Designing a minibinder for a Rivularia Knr4/Smi1-like protein

The target is a Knr4/Smi1-like domain-containing protein from an unclassified Rivularia, and the sequence used here may represent just one domain of it.

Target sequence: MSDLTDALNRIFDWLKKHPSEKYASVDVLQPGLSYEEIEIKVADLPFKLPEEVYELYQWRNGTCEGEEDFSKFFNGYAFLSLESAIEEYEELNWKSYWFPIFYLDSRDYLVVSCKSEELAPISRIYLGGGEDGELLFSSFTEMMFIIANSYESKAYL

The binder is a helical miniprotein of 70 residues.

Starting sequence: SQEYQQMLVNENKFLMEIIAGLLSEEDAAELKERFEALHEQLKAAKAAGDDEAFEEVHQQIQALFEEFLQ

Modelled complex:
Amino acid sequence: MSDLTDALNRIFDWLKKHPSEKYASVDVLQPGLSYEEIEIKVADLPFKLPEEVYELYQWRNGTCEGEEDFSKFFNGYAFLSLESAIEEYEELNWKSYWFPIFYLDSRDYLVVSCKSEELAPISRIYLGGGEDGELLFSSFTEMMFIIANSYESKAYL
Amino acid sequence: SQEYQQMLVNENKFLMEIIAGLLSEEDAAELKERFEALHEQLKAAKAAGDDEAFEEVHQQIQALFEEFLQ
């Protein structure tokens, strides 16, 4: 089991044990996709998704389209299904290698930079800006570790 | 480097938002106020190229986060 999958499971388990009005139930997450299913869906993208992004979507495929509850790992961000992420990518008119994974309605996207085949650096892109993104983390795995560690440190409930 | 320091500035703000989301409304407001003061100091140290001040303020931000996570 990879470090990324371990961090994702830690976040999932924490959210399942600590229900809150701020977080949707993790039960709305769709099952992970096979490697071959991901390959088919992303065949027309102008870049190859980093391995961290493949691992993410093999773990879970975001929230079902049409669900009122979004799966939220942190502070209101919805986890886009691969299908929804591709639709959003096609509508975004920013850098061609930015692929959206998380979305906060009326505020911003968290996008991965798809220049590396291994690591997925994460940037925040504000809606209505027109600005360059803010680089937050040099890898998706690092981001997930920091979130998992923060959640597990807080035992207030 | 300036690029690495900018990433830490961005990361600290994002992490503050995550931690605030775990807190009561009162504690989140206190965290945000105290964080903003340190955040401005961190940005000023970066702009001045003062790496020692930057590291000192960054450590204070980490200590602030740990205080609210206990």
């Amino acid at each position: 089991m990879s470090d990324l999958t371990d961090a994702l499971n830690r976040i999932f388990d924490w959210l399942k044990k600590h229900p809150s009005e701020k977080y949707a139930s993790v039960d709305v997450l769709q099952p992970g996709l096979s490697y071959e299913e991901i390959e088919i869906k992303v065949a027309d993208l102008p870049f190859k998704l980093p391995e961290e992004v493949y691992e993410l979507y093999q773990w879970r495929n975001g929230t079902c389209e049409g669900e009122e509850d979004f799966s939220k790992f942190f502070n209101g961000y919805a986890f886009l299904s691969l299908e929804s992420a591709i639709e959003e990518y096609e509508e975004l008119n920013w850098k061609s290698y930015w692929f959206p994974i998380f979305y906060l309605d009326s505020r911003d996207y968290l996008v991965v930079s798809c220049k590396s085949e291994e690591l997925a650096p994460i940037s925040r892109i504000y809606l209505g800006g027109g600005e360059d993104g803010e680089l937050l983390f040099s890898s998706f795995t690092e981001m997930m570790f920091i979130i998992a560690n923060s959640y597990e440190s807080k035992a207030y409930l | 480097s300036q690029e690495y320091q900018q990433m830490l500035v961005n990361e600290n703000k994002f992490l503050m938002e995550i931690i605030a989301g775990l807190l009561s409304e009162e504690d989140a407001a206190e965290l945000k106020e105290r964080f903003e003061a340190l955040h401005e100091q961190l940005k000023a140290a970066k702009a001045a190229g003062d790496d020692e001040a930057f590291e000192e303020v960054h450590q204070q931000i980490q200590a602030l986060f740990e205080e609210f996570l206990q």

The site on the target combines a strand, Glu134 to Phe137, with a hydrophobic surface that includes Phe74, Tyr77, Leu110, Met143 and Ile146 and continues to Trp14 and Tyr151. Charged target residues, among them Lys22, Arg124 and Glu142, also line the site. The binder lays its first helix across this surface and adds Leu69 from its third.

All effects on binding described here, like the structures behind them, come from computational prediction rather than experiment. Each design is made from the best one so far, the incumbent, and compared with it.

1. Predicted binding to the target is reduced after N10H+E17D. In the starting binder, Asn10 rests against target Glu134 and hydrogen-bonds to the backbone of Leu135, while binder Glu17 forms a salt bridge with target Arg124. His10 keeps the packing but loses the hydrogen bond. Asp17, one methylene shorter than glutamate, loses the bridge and only grazes target Asn75. Binder Ile18 also moves from target Phe74 to Ile147. Either lost polar interaction could explain the decline, and the starting design remains the incumbent.

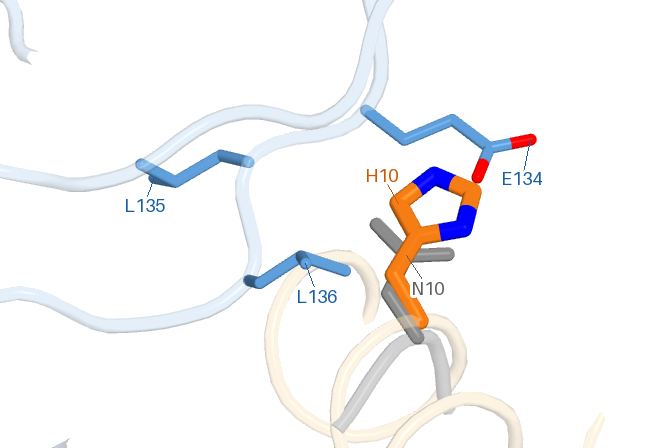
The N10H substitution, with the old side chain in gray, the new one in orange and target Glu134, Leu135 and Leu136 in blue. Throughout, dashed lines are the polar contacts of just the one model drawn; some don't hold up in repeat predictions, and the text doesn't count them.

2. With E17A, the binder is predicted to hold the target less firmly. Alanine removes the carboxylate that pairs with target Arg124, and the binder can no longer be placed reliably. Since alanine is well suited to a helix, the missing salt bridge is a likelier cause than damage to the fold.

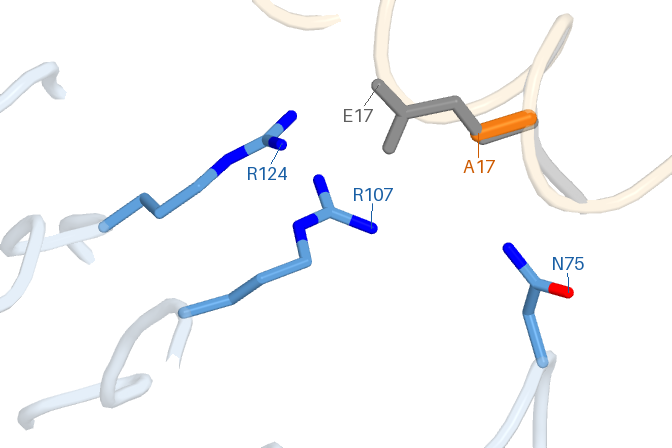
E17A laid onto the earlier design's pose, with target Asn75, Arg107 and Arg124.

3. Against the incumbent, L69T is predicted to make a poorer binder. Leu69, near the end of the binder's third helix, lies against target Ser153 and Lys154. With threonine the bound arrangement is uncertain, so no new contacts can be assigned. A shorter, polar, β-branched side chain may cover this patch less well, and it is also less favorable in a helix.

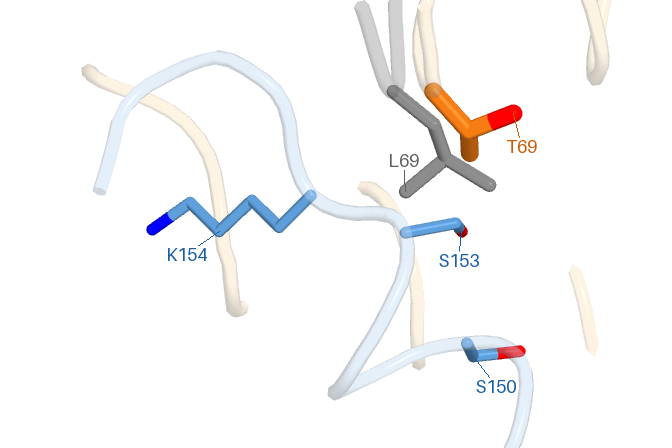
L69T near target Ser150, Ser153 and Lys154.

4. The computed result for N10F is a large loss of binding. The amide of binder Asn10 hydrogen-bonds to the backbone of target Leu135, which a phenyl ring cannot do, and no dependable complex emerges. Together with the histidine variant, this suggests that a small polar side chain suits the position better than a ring.

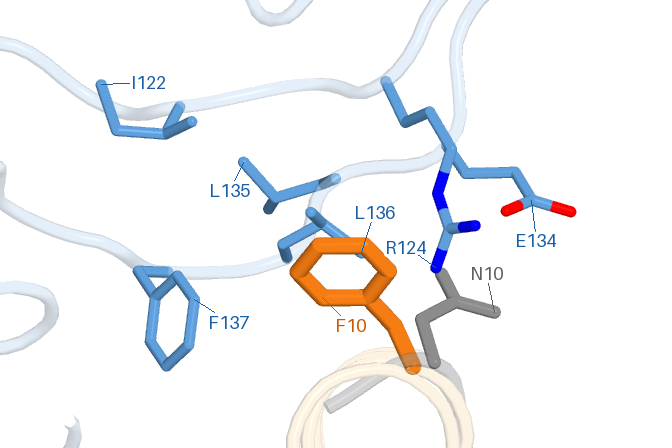
N10F superimposed on the earlier design's pose, with target Ile122, Arg124 and Glu134 to Phe137.

5. In the presence of E17K+L23F, modelled binding appears greatly diminished. Lysine puts a positive charge where binder Glu17 pairs with target Arg124. Phenylalanine enlarges a binder loop residue whose backbone hydrogen-bonds to target Lys22. Charge repulsion is a plausible cause, but the placement of this design is unreliable and the loop substitution may share the blame.

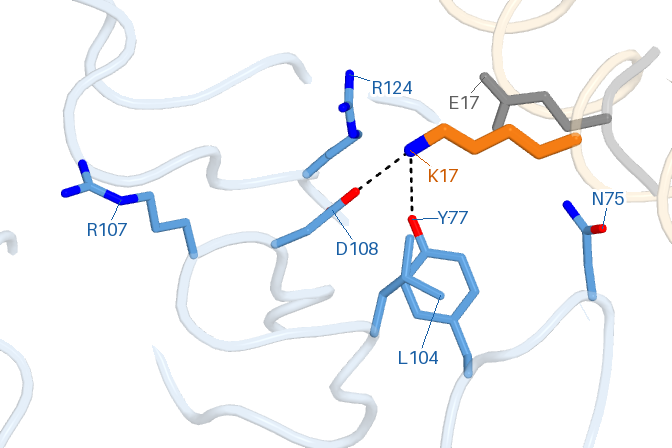
E17K among target Asn75, Tyr77, Leu104, Arg107, Asp108 and Arg124.

6. Upon A20G, the complex is expected to form about as readily. Ala20, in the binder's first helix, only brushes target Lys22, and glycine does the same. Binder Ile18 exchanges target Phe74 for Ile147 with no evident net cost. The methyl group seems to contribute little, and the substitution is not carried forward.

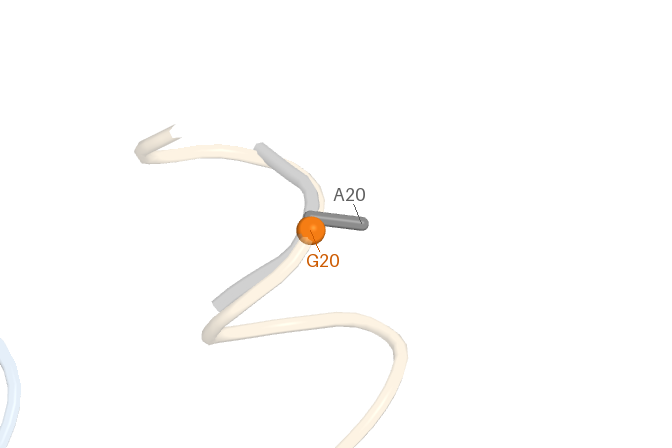
A20G, with no target residue close enough to be drawn.

7. Predicted binding is sharply reduced after I18A+A20E. The first substitution trims away most of the binder side chain that meets target Phe74, and the second introduces an acid at the margin of the interface. The resulting complex is too uncertain for its contacts to be read. Loss of hydrophobic contact is a reasonable explanation, although tolerance of glycine at position 20 does not establish tolerance of glutamate.

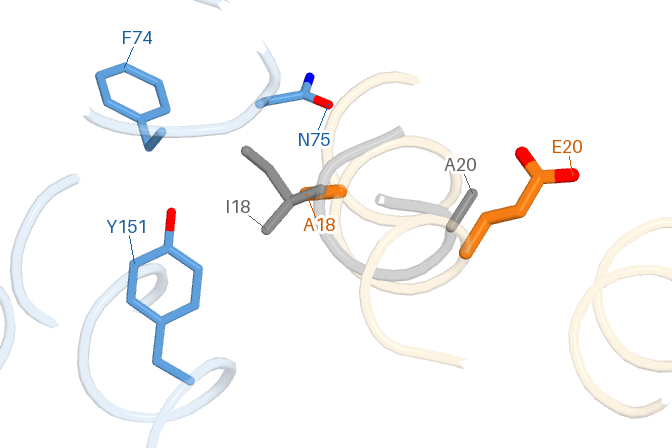
I18A+A20E with target Phe74, Asn75 and Tyr151.

8. With E11R+L31F, the binder is predicted to hold the target far more firmly. Binder Glu11 lies against target Phe137 but brings its negative charge close to that of Glu142. Arg11 retains the Phe137 contact, forms a salt bridge with Glu142 and hydrogen-bonds to the backbone of target Leu136. Position 31, in the binder's second helix, makes no persistent target contact as either leucine or phenylalanine. The contacts point to repulsion turned into attraction as the main cause, though neither substitution is tested alone. Both are carried forward in the new incumbent.

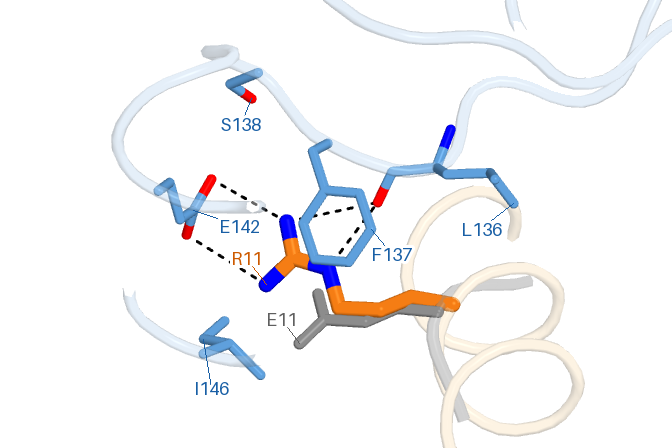
E11R beside target Leu136, Phe137, Ser138, Glu142 and Ile146.

9. Against this incumbent, K46Y is predicted to make a better binder. Neither lysine nor tyrosine at this position in the binder's second helix keeps in touch with the target. The backbone of binder Gly21 regains a hydrogen bond to target Lys22 seen in the starting design, but the contacts do not explain how the substitution helps. This design becomes the incumbent, carrying E11R+L31F+K46Y.

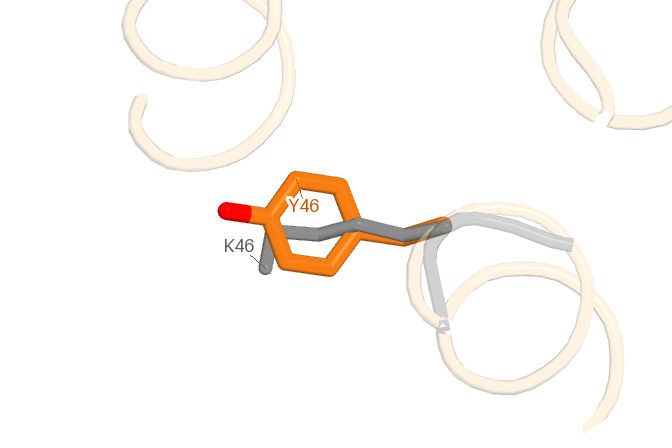
K46Y, with no target residue near enough to be shown.

10. The prediction for R11I+L22M is a large loss of binding. Binder Ile11 touches target Leu136 and Phe137 but supplies neither the salt bridge nor the hydrogen bond of arginine. At the end of the first helix, Leu22 nestles against target Trp14, Tyr151, Lys154 and Leu157, whereas Met22 meets Ser150 and Tyr151. Elsewhere, binder Met7 loses target Leu136, binder Leu69 loses target Ser150, and binder Phe14 trades target Tyr77 for Phe74. Both substitutions give up contacts, so the loss cannot be assigned to either alone.

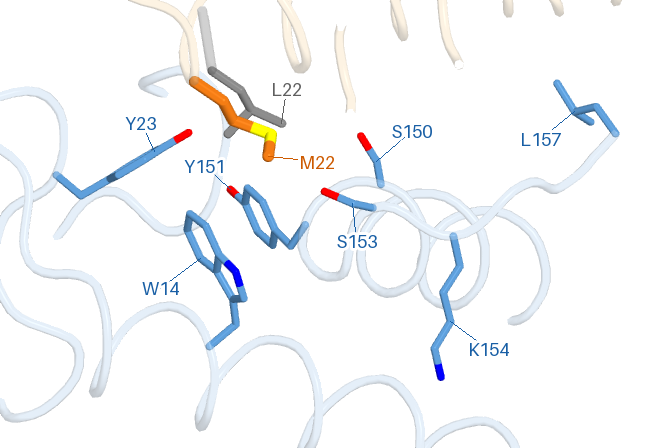
L22M among target Trp14, Tyr23, Ser150, Tyr151, Ser153, Lys154 and Leu157.

11. In the presence of F14I, computed binding appears diminished. Phe14, midway along the binder's first helix, spans target Tyr77, Leu110, Arg124, Leu136, Phe137 and Met143. Isoleucine keeps Leu110, Arg124 and Leu136 but reaches neither the aromatic residues nor the methionine. Hydrophobicity alone seems insufficient here, where a broad ring can meet both sides of the pocket.

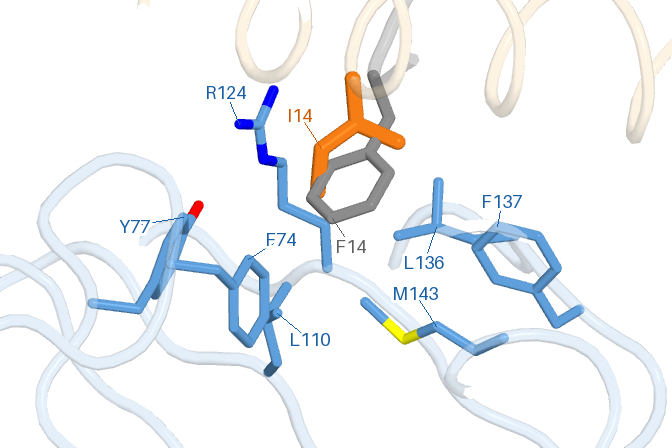
F14I surrounded by target Phe74, Tyr77, Leu110, Arg124, Leu136, Phe137 and Met143.

12. Upon M7Q, the complex is expected to form less readily. Met7, early in the binder's first helix, lies along target Leu135, Leu136 and Phe137. Glutamine preserves these contacts and adds a hydrogen bond to target Ser138. The new bond probably fails to repay the cost of taking an amide out of water and setting it against a nonpolar surface.

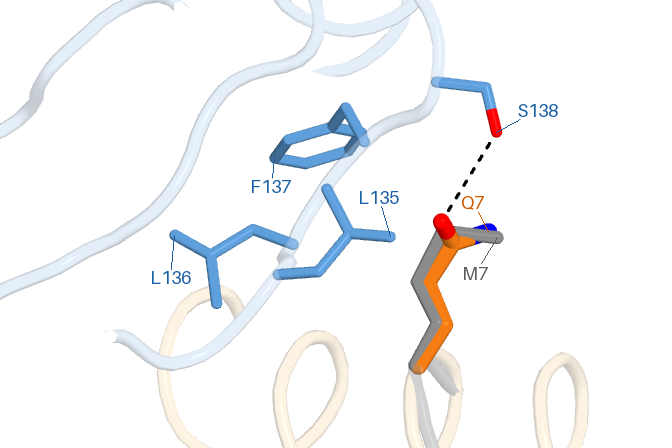
M7Q alongside target Leu135, Leu136, Phe137 and Ser138.

13. Predicted binding to the target is reduced after L22F. Binder Phe22 keeps the contacts that leucine makes with target Trp14, Tyr151 and Lys154 but loses Leu157, which binder Gln70 now touches. The flat ring may fit this recess less closely than branched leucine, a preference for shape that is also consistent with the methionine variant.

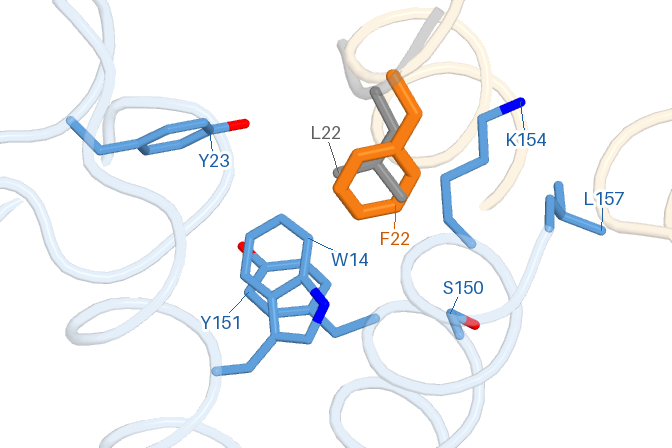
L22F with target Trp14, Tyr23, Ser150, Tyr151, Lys154 and Leu157.

14. With R11Y, the binder is predicted to hold the target far less firmly. Tyrosine cannot reproduce the salt bridge from binder Arg11 to target Glu142 and may also miss the backbone of Leu136, although no trustworthy bound geometry is available to inspect. Because binder Phe31 and Tyr46 are still present, this single substitution supports an important role for the arginine itself.

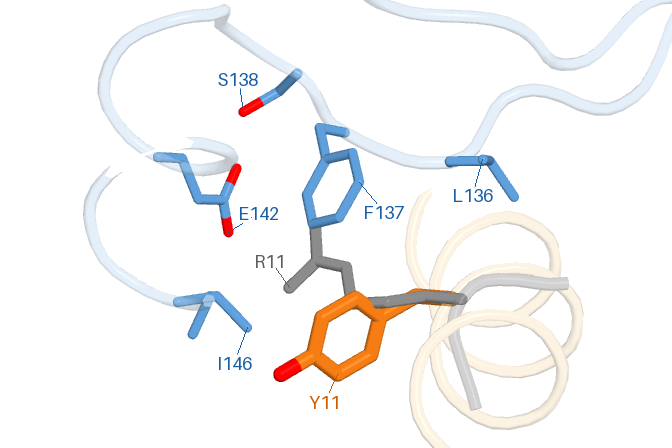
R11Y near target Leu136, Phe137, Ser138, Glu142 and Ile146.

15. Against the incumbent, M7Q+F14H is predicted to make a much poorer binder. Both substitutions put polar groups at binder positions that cover target Leu136 and Phe137, and the binder's position becomes ill defined. The decline is larger than with M7Q alone, which suggests that the smaller, more polar histidine ring is a poor stand-in for Phe14, at least alongside Gln7.

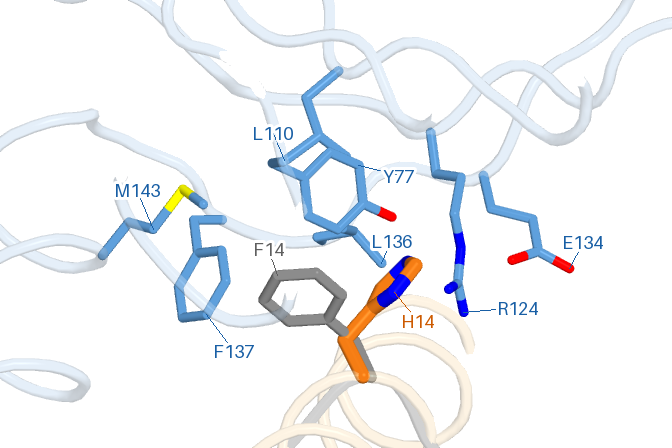
F14H laid onto the earlier design's pose, with target Tyr77, Leu110, Arg124, Glu134, Leu136, Phe137 and Met143.

16. The computed result for L15A+F68L is a large loss of binding. Binder Leu15 rests on target Ile146, whereas Ala15 merely skims Leu157. In the binder's third helix, Leu68 gives up the faint contact of Phe68 with target Lys154. The binder shifts, so that its Phe14 leaves target Phe137 and Met143 and its Leu22 leaves target Trp14. New contacts from binder Met7, Arg11 and Lys13 to target Ser138, Leu136 and Tyr126, respectively, do not compensate. Leu15 may help to keep the first helix seated, but an effect of F68L cannot be excluded.

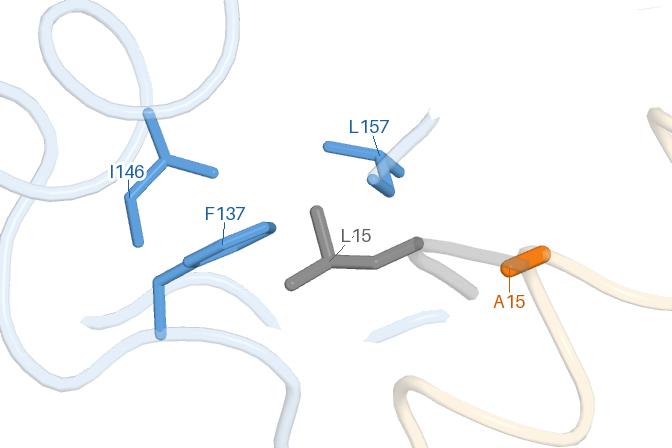
L15A with target Phe137, Ile146 and Leu157.

The best design overall is design 9, which carries E11R+L31F+K46Y. It is predicted to bind far better than the starting design, and its interface is modelled with confidence.

Final sequence: SQEYQQMLVNRNKFLMEIIAGLLSEEDAAEFKERFEALHEQLKAAYAAGDDEAFEEVHQQIQALFEEFLQ

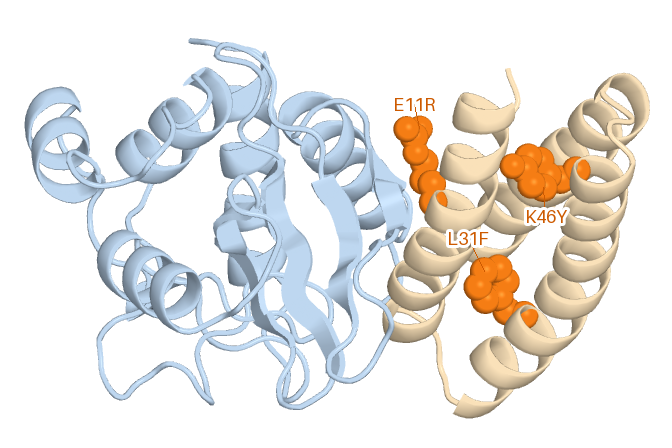
The whole final complex, with the target in pale blue, the binder in pale orange and the side chains of E11R+L31F+K46Y as orange spheres.

For this target, the predictions favor a binder helix with a closely fitted hydrophobic face. They favor a broad aromatic ring at position 14, a flexible nonpolar methionine at 7 along the target strand, and leucine at 22 against target Trp14 and Tyr151, supported by Leu69 from the third helix. Binder Leu15 and Ile18 also seem worth keeping, although the evidence for each comes from paired substitutions.

Around that face, the predictions favor polar side chains matched to their partners in charge and reach: binder Arg11 for target Glu142 and the Leu136 backbone, binder Glu17 for target Arg124, and binder Asn10 for the backbone of target Leu135. Away from the interface, binder Tyr46 helps for reasons that remain unclear, and the separate value of Phe31 is unknown. The modelled results argue against placing like charges together, shortening Glu17, putting a ring at position 10, enlarging Leu22, or making the hydrophobic contacts smaller or more polar, even in exchange for an extra hydrogen bond.